Substitutions in an antibody Fv modelled against a RidA family protein

The target, a RidA family protein from Alphaproteobacteria, has the sequence: MSSAIPITRIGTSRLSNTRCRSIVHQGVLTTVAVAPETPPDLYAQSRDALAVLDANLAEAGSDKSRILMVMIYLQNVDAKPDFNRAWDDWVDRGNLPLRACVGAPLKGDFLVEIVATALLIPYPDMPSALTVLTVDRV

The starting Fv, numbered sequentially along each chain, is: VH: EVQLVESGGGLVQPGGSLRLSCAASEITYSYPAMRWVRQAPGKGLEWVSDIYGDSVAYYADSVKGRFSISRDNSKNTMYLQMSDLRAEDTAVYYCARRQYFGGQLQDVWGQGTTVTVSS VL: DIQMTQSPASLSASVGDRVTISCQASQDIGKDLNWYQHKPGRAPKLLIFDASRLHTGVPSRFSGSGSGTHFTLTISSLQPEDIATYYCLQTFKPPKTFGGGTKVEIK

A model of the two together, with the target as the first chain:
Amino acid sequence: MSSAIPITRIGTSRLSNTRCRSIVHQGVLTTVAVAPETPPDLYAQSRDALAVLDANLAEAGSDKSRILMVMIYLQNVDAKPDFNRAWDDWVDRGNLPLRACVGAPLKGDFLVEIVATALLIPYPDMPSALTVLTVDRV
Amino acid sequence: EVQLVESGGGLVQPGGSLRLSCAASEITYSYPAMRWVRQAPGKGLEWVSDIYGDSVAYYADSVKGRFSISRDNSKNTMYLQMSDLRAEDTAVYYCARRQYFGGQLQDVWGQGTTVTVSS
Amino acid sequence: DIQMTQSPASLSASVGDRVTISCQASQDIGKDLNWYQHKPGRAPKLLIFDASRLHTGVPSRFSGSGSGTHFTLTISSLQPEDIATYYCLQTFKPPKTFGGGTKVEIK
């Protein structure tokens, strides 16, 4: 039997009316971000997509310091240095997320699509079992 | 409940400049999307500008190149810098944002500030 | 730019009538459409978002439908407090654009 806690669905994907923009369940947010305009310039689209990611995080009650993982899909993976330039200006260096950046065909004129998972702010105390899992390393 | 308060409206001559402010009632270090919408006398609503993240902004064609949206999250305030003002910029200006809080999506608007551009 | 054509520009109806307002987009915008109620001297109020989802606190007599290029706002039983101008807004891409508005009055 599933939790009584509802799934919050926020918006419709910019890419299709059959998909959500953001999902929240049990303090976990997953969201998709693309640039609102699609000039043929990966740096510009990347900067704008990362800014939309900031907006999606804030809309759900999160921010970039709470990101767990980011998946980046590039139309042309050989252009990754241009994405990295936007990323390096944007990332919270005190709270680095996991990142995977891969090539894949994208719809229309999109050069980049970003999927992120994050925790909300503030999130209730985690169960004690998670605290116990932090064992010594040597 | 989050409240937004616009300020900085007033009477200005054509070609002049004015800066509108939109202050939120609570401090945030996040980057919610924010919006300016205006209504000229006897006209409908017109979208003016959105800001995403720290500084990524989009504008209506009618104001592009003359208006500049910005934010200062340390003051929890968004700004609209208006330059080269024209009579058709006379309007009530509203700021707005959309925020998830307490399991509910909130659409928050200010009460508006009036800009009048006339000789 | 995406143009939003709203109709009718105005209407008069009796209390209890069913009212339907249409909004047509110049291109496919999926479900990226909001409906707002605007009364003189007050801020716009969100009624419907994502074409069909009722905003918190909005009476159930309001509903929205449609996708792609054709959208409707329906008031199932018009009340005196529903006197206002109603606007659609496409949120699909910049520049974001409102419809021209529909002024609703009581006969």
């Amino acid at each position: 039997m599933s939790s009584a806690i509802p799934i919050t669905r926020i918006g419709t994907s910019r890419l299709s009316n059959t998909r959500c923009r953001s999902i929240v369940h049990q303090g976990v947010l997953t969201t998709v971000a693309v640039a609102p305009e699609t000039p043929p310039d990966l740096y510009a689209q990347s900067r704008d997509a990362l800014a939309v990611l900031d907006a999606n995080l804030a809309e759900a009650g999160s921010d970039k310091s709470r990101i767990l993982m980011v998946m980046i899909y590039l139309q042309n993976v050989d252009a990754k240095p241009d994405f990295n330039r936007a990323w390096d200006d944007w990332v919270d260096r005190g709270n680095l997320p996991l990142r995977a950046c891969v090539g894949a065909p994208l719809k229309g004129d999109f050069l980049v699509e970003i999927v992120a998972t994050a925790l909300l702010i503030p999130y209730p105390d985690m169960p004690s079992a998670l605290t116990v899992l932090t064992v010594d390393r040597v | 409940e989050v409240q937004l308060v616009e300020s900085g409206g007033g009477l200005v001559q054509p070609g002049g400049s004015l800066r509108l402010s939109c202050a939120a009632s609570e401090i945030t270090y996040s980057y919610p999307a924010m919006r300016w919408v205006r209504q000229a006398p006897g006209k409908g609503l017109e979208w003016v500008s959105d800001i995403y993240g720290d500084s990524v902004a989009y504008y209506a064609d009618s104001v592009k190149g003359r208006f500049s949206i910005s934010r200062d999250n340390s003051k929890n305030t968004m700004y609209l810098q208006m330059s080269d003002l024209r009579a058709e910029d006379t309007a009530v200006y509203y700021c707005a944002r959309r925020q998830y809080f307490g399991g509910q999506l909130q659409d928050v608007w200010g009460q508006g500030t009036t800009v009048t551009v006339s000789s | 730019d995406i143009q939003m054509t709203q109709s009718p520009a105005s209407l008069s109806a009796s209390v209890g009538d069913r009212v339907t307002i249409s909004c047509q987009a110049s291109q496919d915008i999926g479900k990226d459409l909001n409906w707002y109620q605007h009364k003189p001297g007050r801020a716009p109020k969100l009624l419907i978002f994502d074409a069909s989802r009722l905003h918190t606190g909005v009476p159930s007599r309001f509903s929205g439908s449609g996708s792609g290029t054709h959208f409707t706002l329906t008031i199932s039983s018009l009340q005196p407090e529903d006197i206002a101008t109603y606007y659609c807004l496409q949120t699909f891409k910049p520049p974001k654009t409102f419809g021209g508005g529909t002024k609703v009055e009581i006969k």

All structures and binding effects described here are predicted by computation, and none has been measured in a laboratory.

The first variant carries heavy-chain Y31D in CDR-H1, where the tyrosine rests against the target's helical Asp54. Predicted affinity falls. The aspartate only grazes Asp54, Ala55 and Ala58, although heavy-chain Phe101 gains contact with target Tyr123. Losing the ring and placing a carboxylate near another probably both cost something.

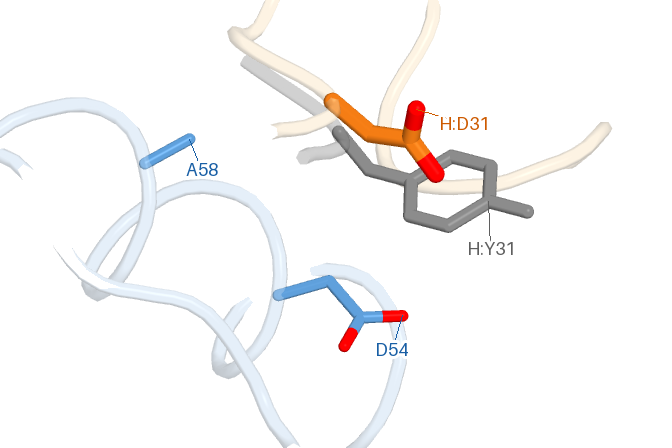
Heavy-chain Y31D beside target Asp54 and Ala58, with the old side chain gray, the new one orange and target residues blue. Dashes in these pictures mark polar contacts in a single prediction; the text counts only contacts that most of the models share.

Heavy-chain G53M replaces a CDR-H2 glycine that lightly brushes target Ala51 and Asp54. The variant is a much poorer predicted binder, and no reliable binding mode emerges. With the loop so near the helix, there may be no room for methionine.

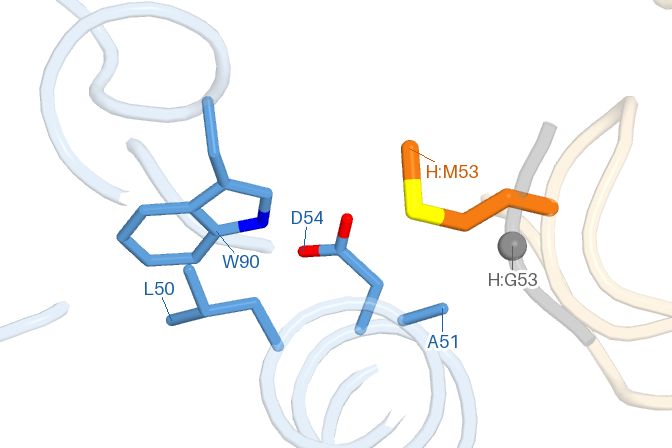
Heavy-chain G53M with target Leu50, Ala51, Asp54 and Trp90.

Also in CDR-H2, heavy-chain Y58W exchanges a tyrosine that lies against target Pro36 and Glu37 and hydrogen-bonds to Asp48. The calculation strongly disfavors it and leaves the Fv's placement uncertain. Tryptophan is aromatic but bulkier, and probably cannot reproduce the bond to Asp48.

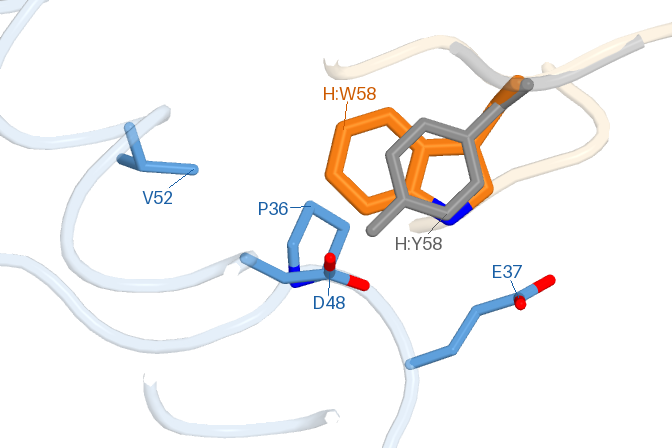
Heavy-chain Y58W overlaid on the parent's pose, with target Pro36, Glu37, Asp48 and Val52.

Heavy-chain Y31G removes the side chain that covers target Asp54. This variant is far inferior by the score and yields no dependable complex. Since glycine carries no charge, repulsion cannot account for both results at this position, and the ring's packing seems to matter in itself.

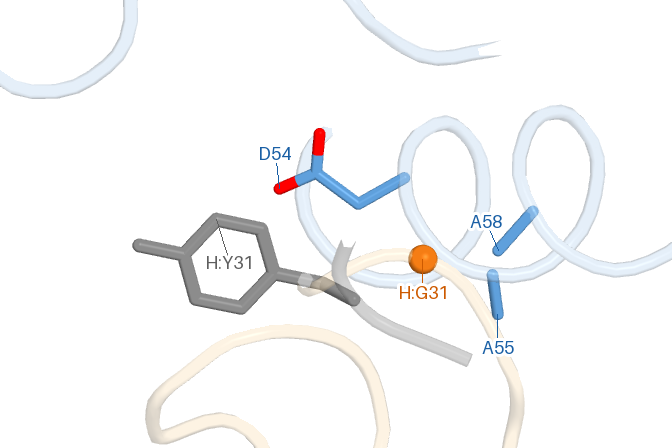
Heavy-chain Y31G overlaid on the parent's pose, with target Asp54, Ala55 and Ala58.

In CDR-L2, light-chain R53N shortens an arginine that hydrogen-bonds to the backbone of target Arg9, a strand residue. Predicted affinity is essentially unchanged. The asparagine makes no lasting contact, and light-chain Asp50 no longer packs against target Gly11, so these interactions appear to contribute little.

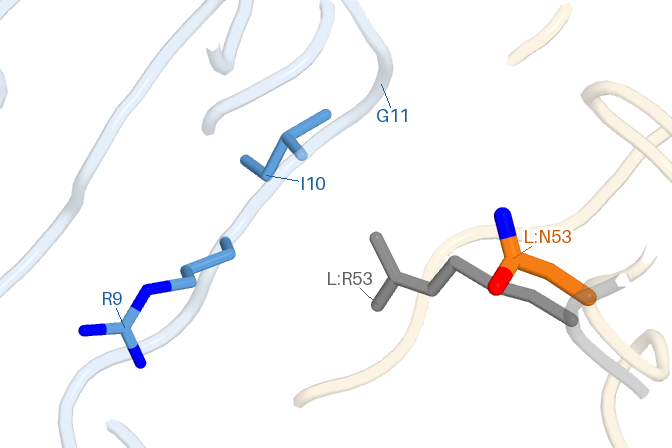
Light-chain R53N with target Arg9, Ile10 and Gly11.

Light-chain G30T adds a side chain in CDR-L1, where the glycine only skims target Asn17. The variant is a better predicted binder and becomes the parent. Threonine sits against Ser16 and Asn17, and the light-chain framework residue Ser67 gains a hydrogen bond to Asn17. A small, partly polar side chain plausibly fills unused space along this polar target loop.

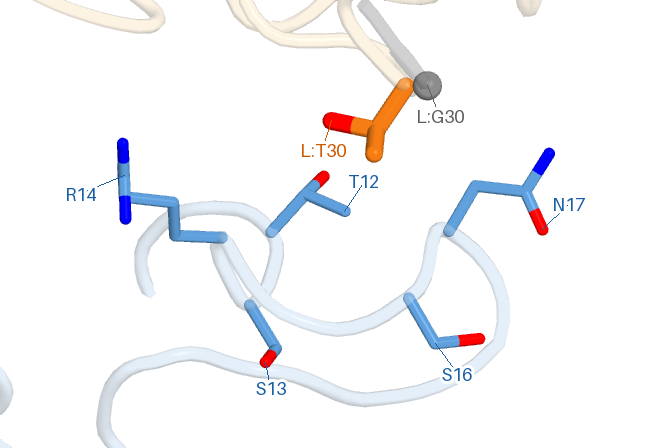
Light-chain G30T with target Thr12, Ser13, Arg14, Ser16 and Asn17.

Light-chain K93R alters a CDR-L3 lysine that makes only glancing contact with target Arg14 and Pro36. The calculation is indifferent to it, and the parent is retained. The new arginine lies near the like-charged Arg14, apparently at little extra cost, perhaps because lysine is also positive.

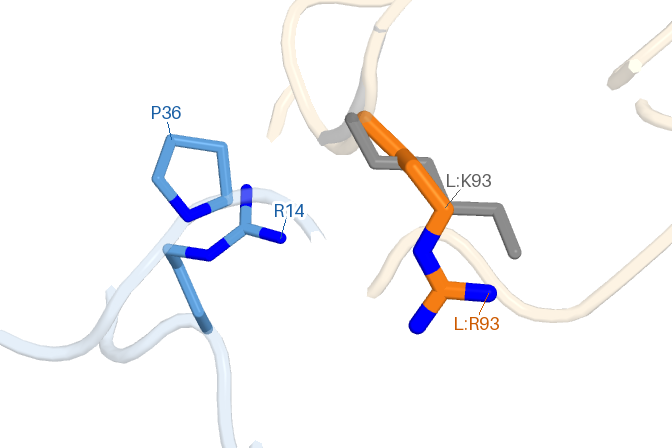
Light-chain K93R with target Arg14 and Pro36.

Light-chain K93W puts a large aromatic ring in place of the same lysine at the edge of Arg14 and Pro36. Predicted affinity falls sharply, and no trustworthy pose is found. The lysine's slight contacts do not explain so large an effect.

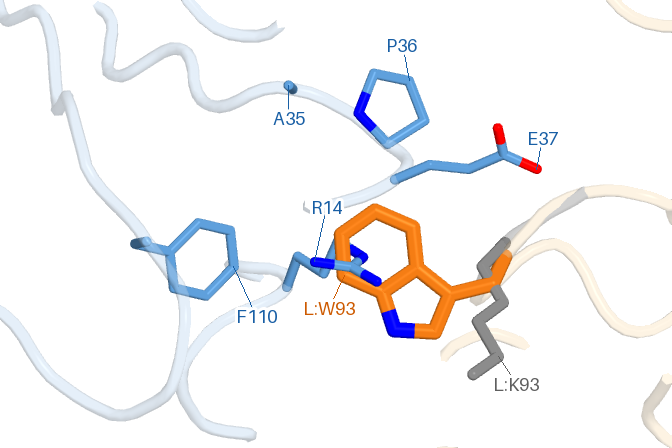
Light-chain K93W overlaid on the parent's pose, with target Arg14, Pro36 and Glu37.

Light-chain R53P introduces proline in place of the arginine bonded to the backbone of target Arg9. The variant is level with the parent by the score and is not kept. Proline has no persistent target contact, while heavy-chain Tyr100 gains packing against target Ala60, and heavy-chain Leu105 against Ile10 and Glu59. As with asparagine, the arginine's bond seems dispensable.

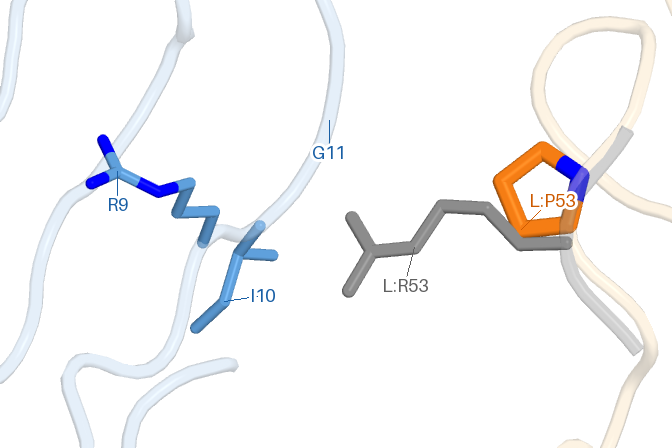
Light-chain R53P with target Arg9, Ile10 and Gly11.

Heavy-chain Y58E substitutes an acid for the tyrosine that spans target Pro36, Glu37 and Asp48. It is a far poorer predicted binder, with no well-defined placement on the target. Glutamate lacks the ring and would bring negative charge toward two acidic residues. Together with tryptophan, it suggests that the site needs tyrosine's particular shape and hydrogen-bond donor.

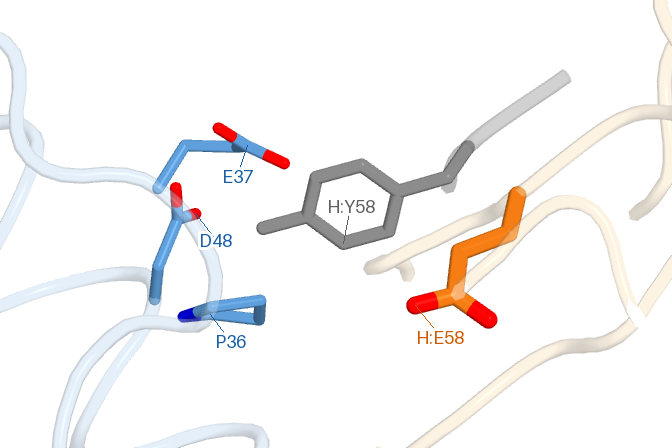
Heavy-chain Y58E with target Pro36, Glu37 and Asp48.

In CDR-H3, heavy-chain Y100G removes a ring that lies on target Thr8, Ile10 and Glu59, at a position whose backbone hydrogen-bonds to that of Glu59. The calculation favors this variant, which becomes the parent and retains light-chain G30T. The pose shifts: Gly100 now forms main-chain hydrogen bonds with both Ala58 and Glu59, and heavy-chain Gly103 forms one with Ala60. Glycine probably lets the loop settle against the end of the helix, where carbonyl groups are typically free to accept bonds, and this seems to outweigh the lost packing.

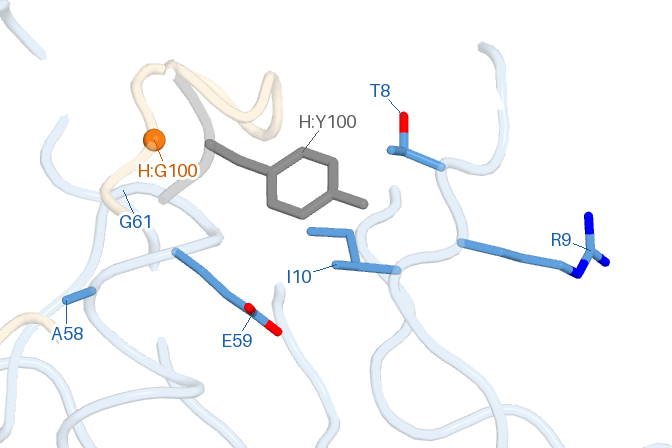
Heavy-chain Y100G with target Thr8, Ile10, Ala58 and Glu59.

Heavy-chain V56F enlarges a CDR-H2 valine nestled against Arg47, Asp48 and Ala51 of the target helix. The variant is greatly inferior by the score, and its binding mode is unresolved. A phenyl ring is likely too large for a space that valine already fills.

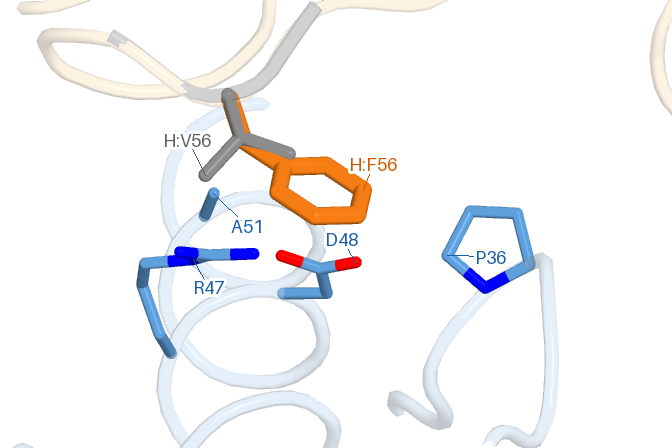
Heavy-chain V56F overlaid on the parent's pose, with target Arg47, Asp48 and Ala51.

Heavy-chain G100S places a small side chain on the glycine that bonds to the main chain of target Ala58 and Glu59. Predicted affinity falls steeply. Serine keeps the Glu59 bond and touches Ala60, and heavy-chain Leu105 meets Ile10. However, the Ala58 bond disappears, as do heavy-chain Gly103's bond to Ala60 and light-chain Thr30's contact with Ser16. Neither serine nor tyrosine supports the full backbone pairing, which suggests that it requires glycine's flexibility or lack of a side chain.

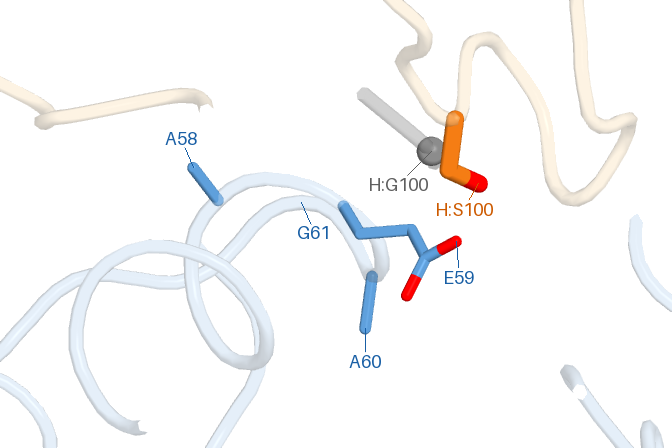
Heavy-chain G100S with target Ala58, Glu59, Ala60 and Gly61.

Heavy-chain Y52F takes the hydroxyl from a CDR-H2 ring lying over target Ala51, Val52 and Ala55. The variant is neither a better nor a poorer predicted binder, and the parent stands. Phenylalanine covers the same residues, while light-chain Lys31, Arg53 and Pro94 pick up contacts with target Asn17, Arg9 and Glu37, respectively. This nonpolar patch appears to have little use for the hydroxyl.

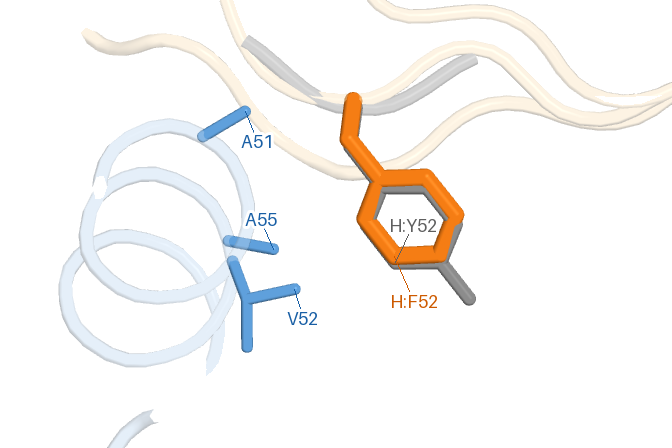
Heavy-chain Y52F with target Ala51, Val52 and Ala55.

Light-chain K93W is next made in the parent containing heavy-chain Gly100, where the lysine just reaches target Arg14. Predicted affinity holds steady, and the substitution is not adopted. The tryptophan rests on Pro36 and Glu37, and light-chain Pro94 also meets Glu37. The shifted pose may accommodate a ring that the earlier parent does not, though the added contact brings no evident benefit.

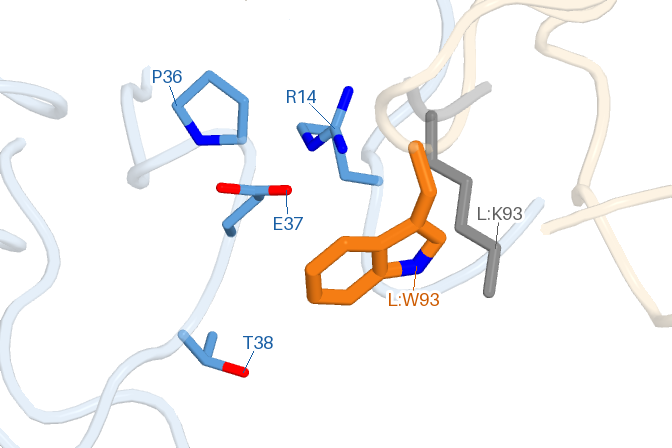
Light-chain K93W with target Arg14, Pro36, Glu37 and Thr38.

Heavy-chain G102L changes a CDR-H3 glycine in faint contact with target Ala60, Gly61 and Leu120. The variant is comparable to the parent by the score and is set aside. Leucine finds nonpolar contact with target Tyr123, but any gain may be offset by reduced freedom in the loop.

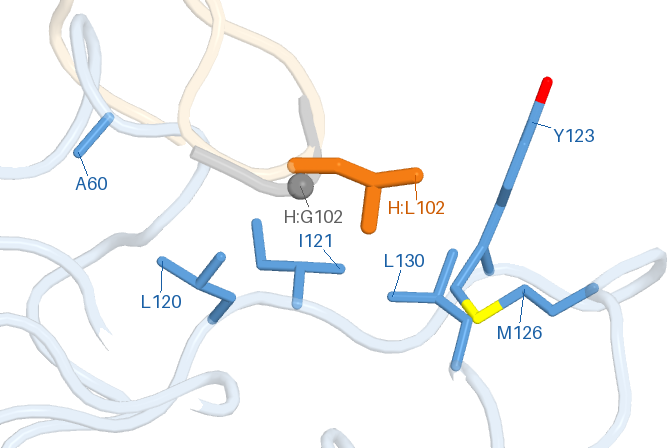
Heavy-chain G102L with target Ala60, Leu120 and Tyr123.

The best design overall therefore combines light-chain G30T with heavy-chain Y100G. It is a far better predicted binder than the starting Fv, and its interface is modelled with confidence. Its sequence is: VH: EVQLVESGGGLVQPGGSLRLSCAASEITYSYPAMRWVRQAPGKGLEWVSDIYGDSVAYYADSVKGRFSISRDNSKNTMYLQMSDLRAEDTAVYYCARRQGFGGQLQDVWGQGTTVTVSS VL: DIQMTQSPASLSASVGDRVTISCQASQDITKDLNWYQHKPGRAPKLLIFDASRLHTGVPSRFSGSGSGTHFTLTISSLQPEDIATYYCLQTFKPPKTFGGGTKVEIK

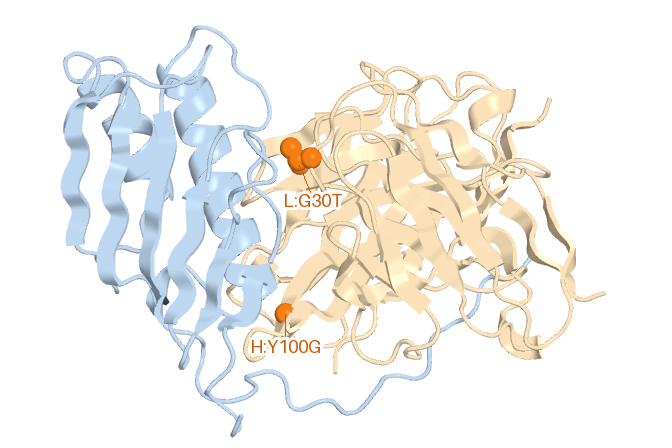
The final complex, with the target pale blue, the binder pale orange and side chains that differ from the start as orange spheres.

Against this target, the predictions favor a close heavy-chain fit along the helix from Arg47 to Ala60. They prefer heavy-chain Tyr31 over target Asp54, an aromatic ring at heavy-chain position 52 over the nonpolar patch around Val52, compact heavy-chain Val56 beside Ala51, and heavy-chain Tyr58 linking Pro36 and Glu37 to Asp48. At the helix end they favor glycine at heavy-chain position 100, which joins Gly103 in backbone bonding to the target. Nearby, heavy-chain Arg98 forms a salt bridge with target Glu59 despite lying close to Arg21, and heavy-chain Phe101 rests on target Tyr123 and Pro124, although neither residue is tested by substitution.

On the light chain, the predictions favor a small polar side chain, threonine, at position 30 against target Ser16 and Asn17. Light-chain position 53 and heavy-chain position 102 tolerate the changes tried without gain, while tolerance of bulk at light-chain position 93 depends on the parent. The calculations argue against larger residues at heavy-chain positions 53, 56 and 58, against losing the ring or introducing an acid at heavy-chain positions 31 and 58, and against even a small side chain at heavy-chain position 100.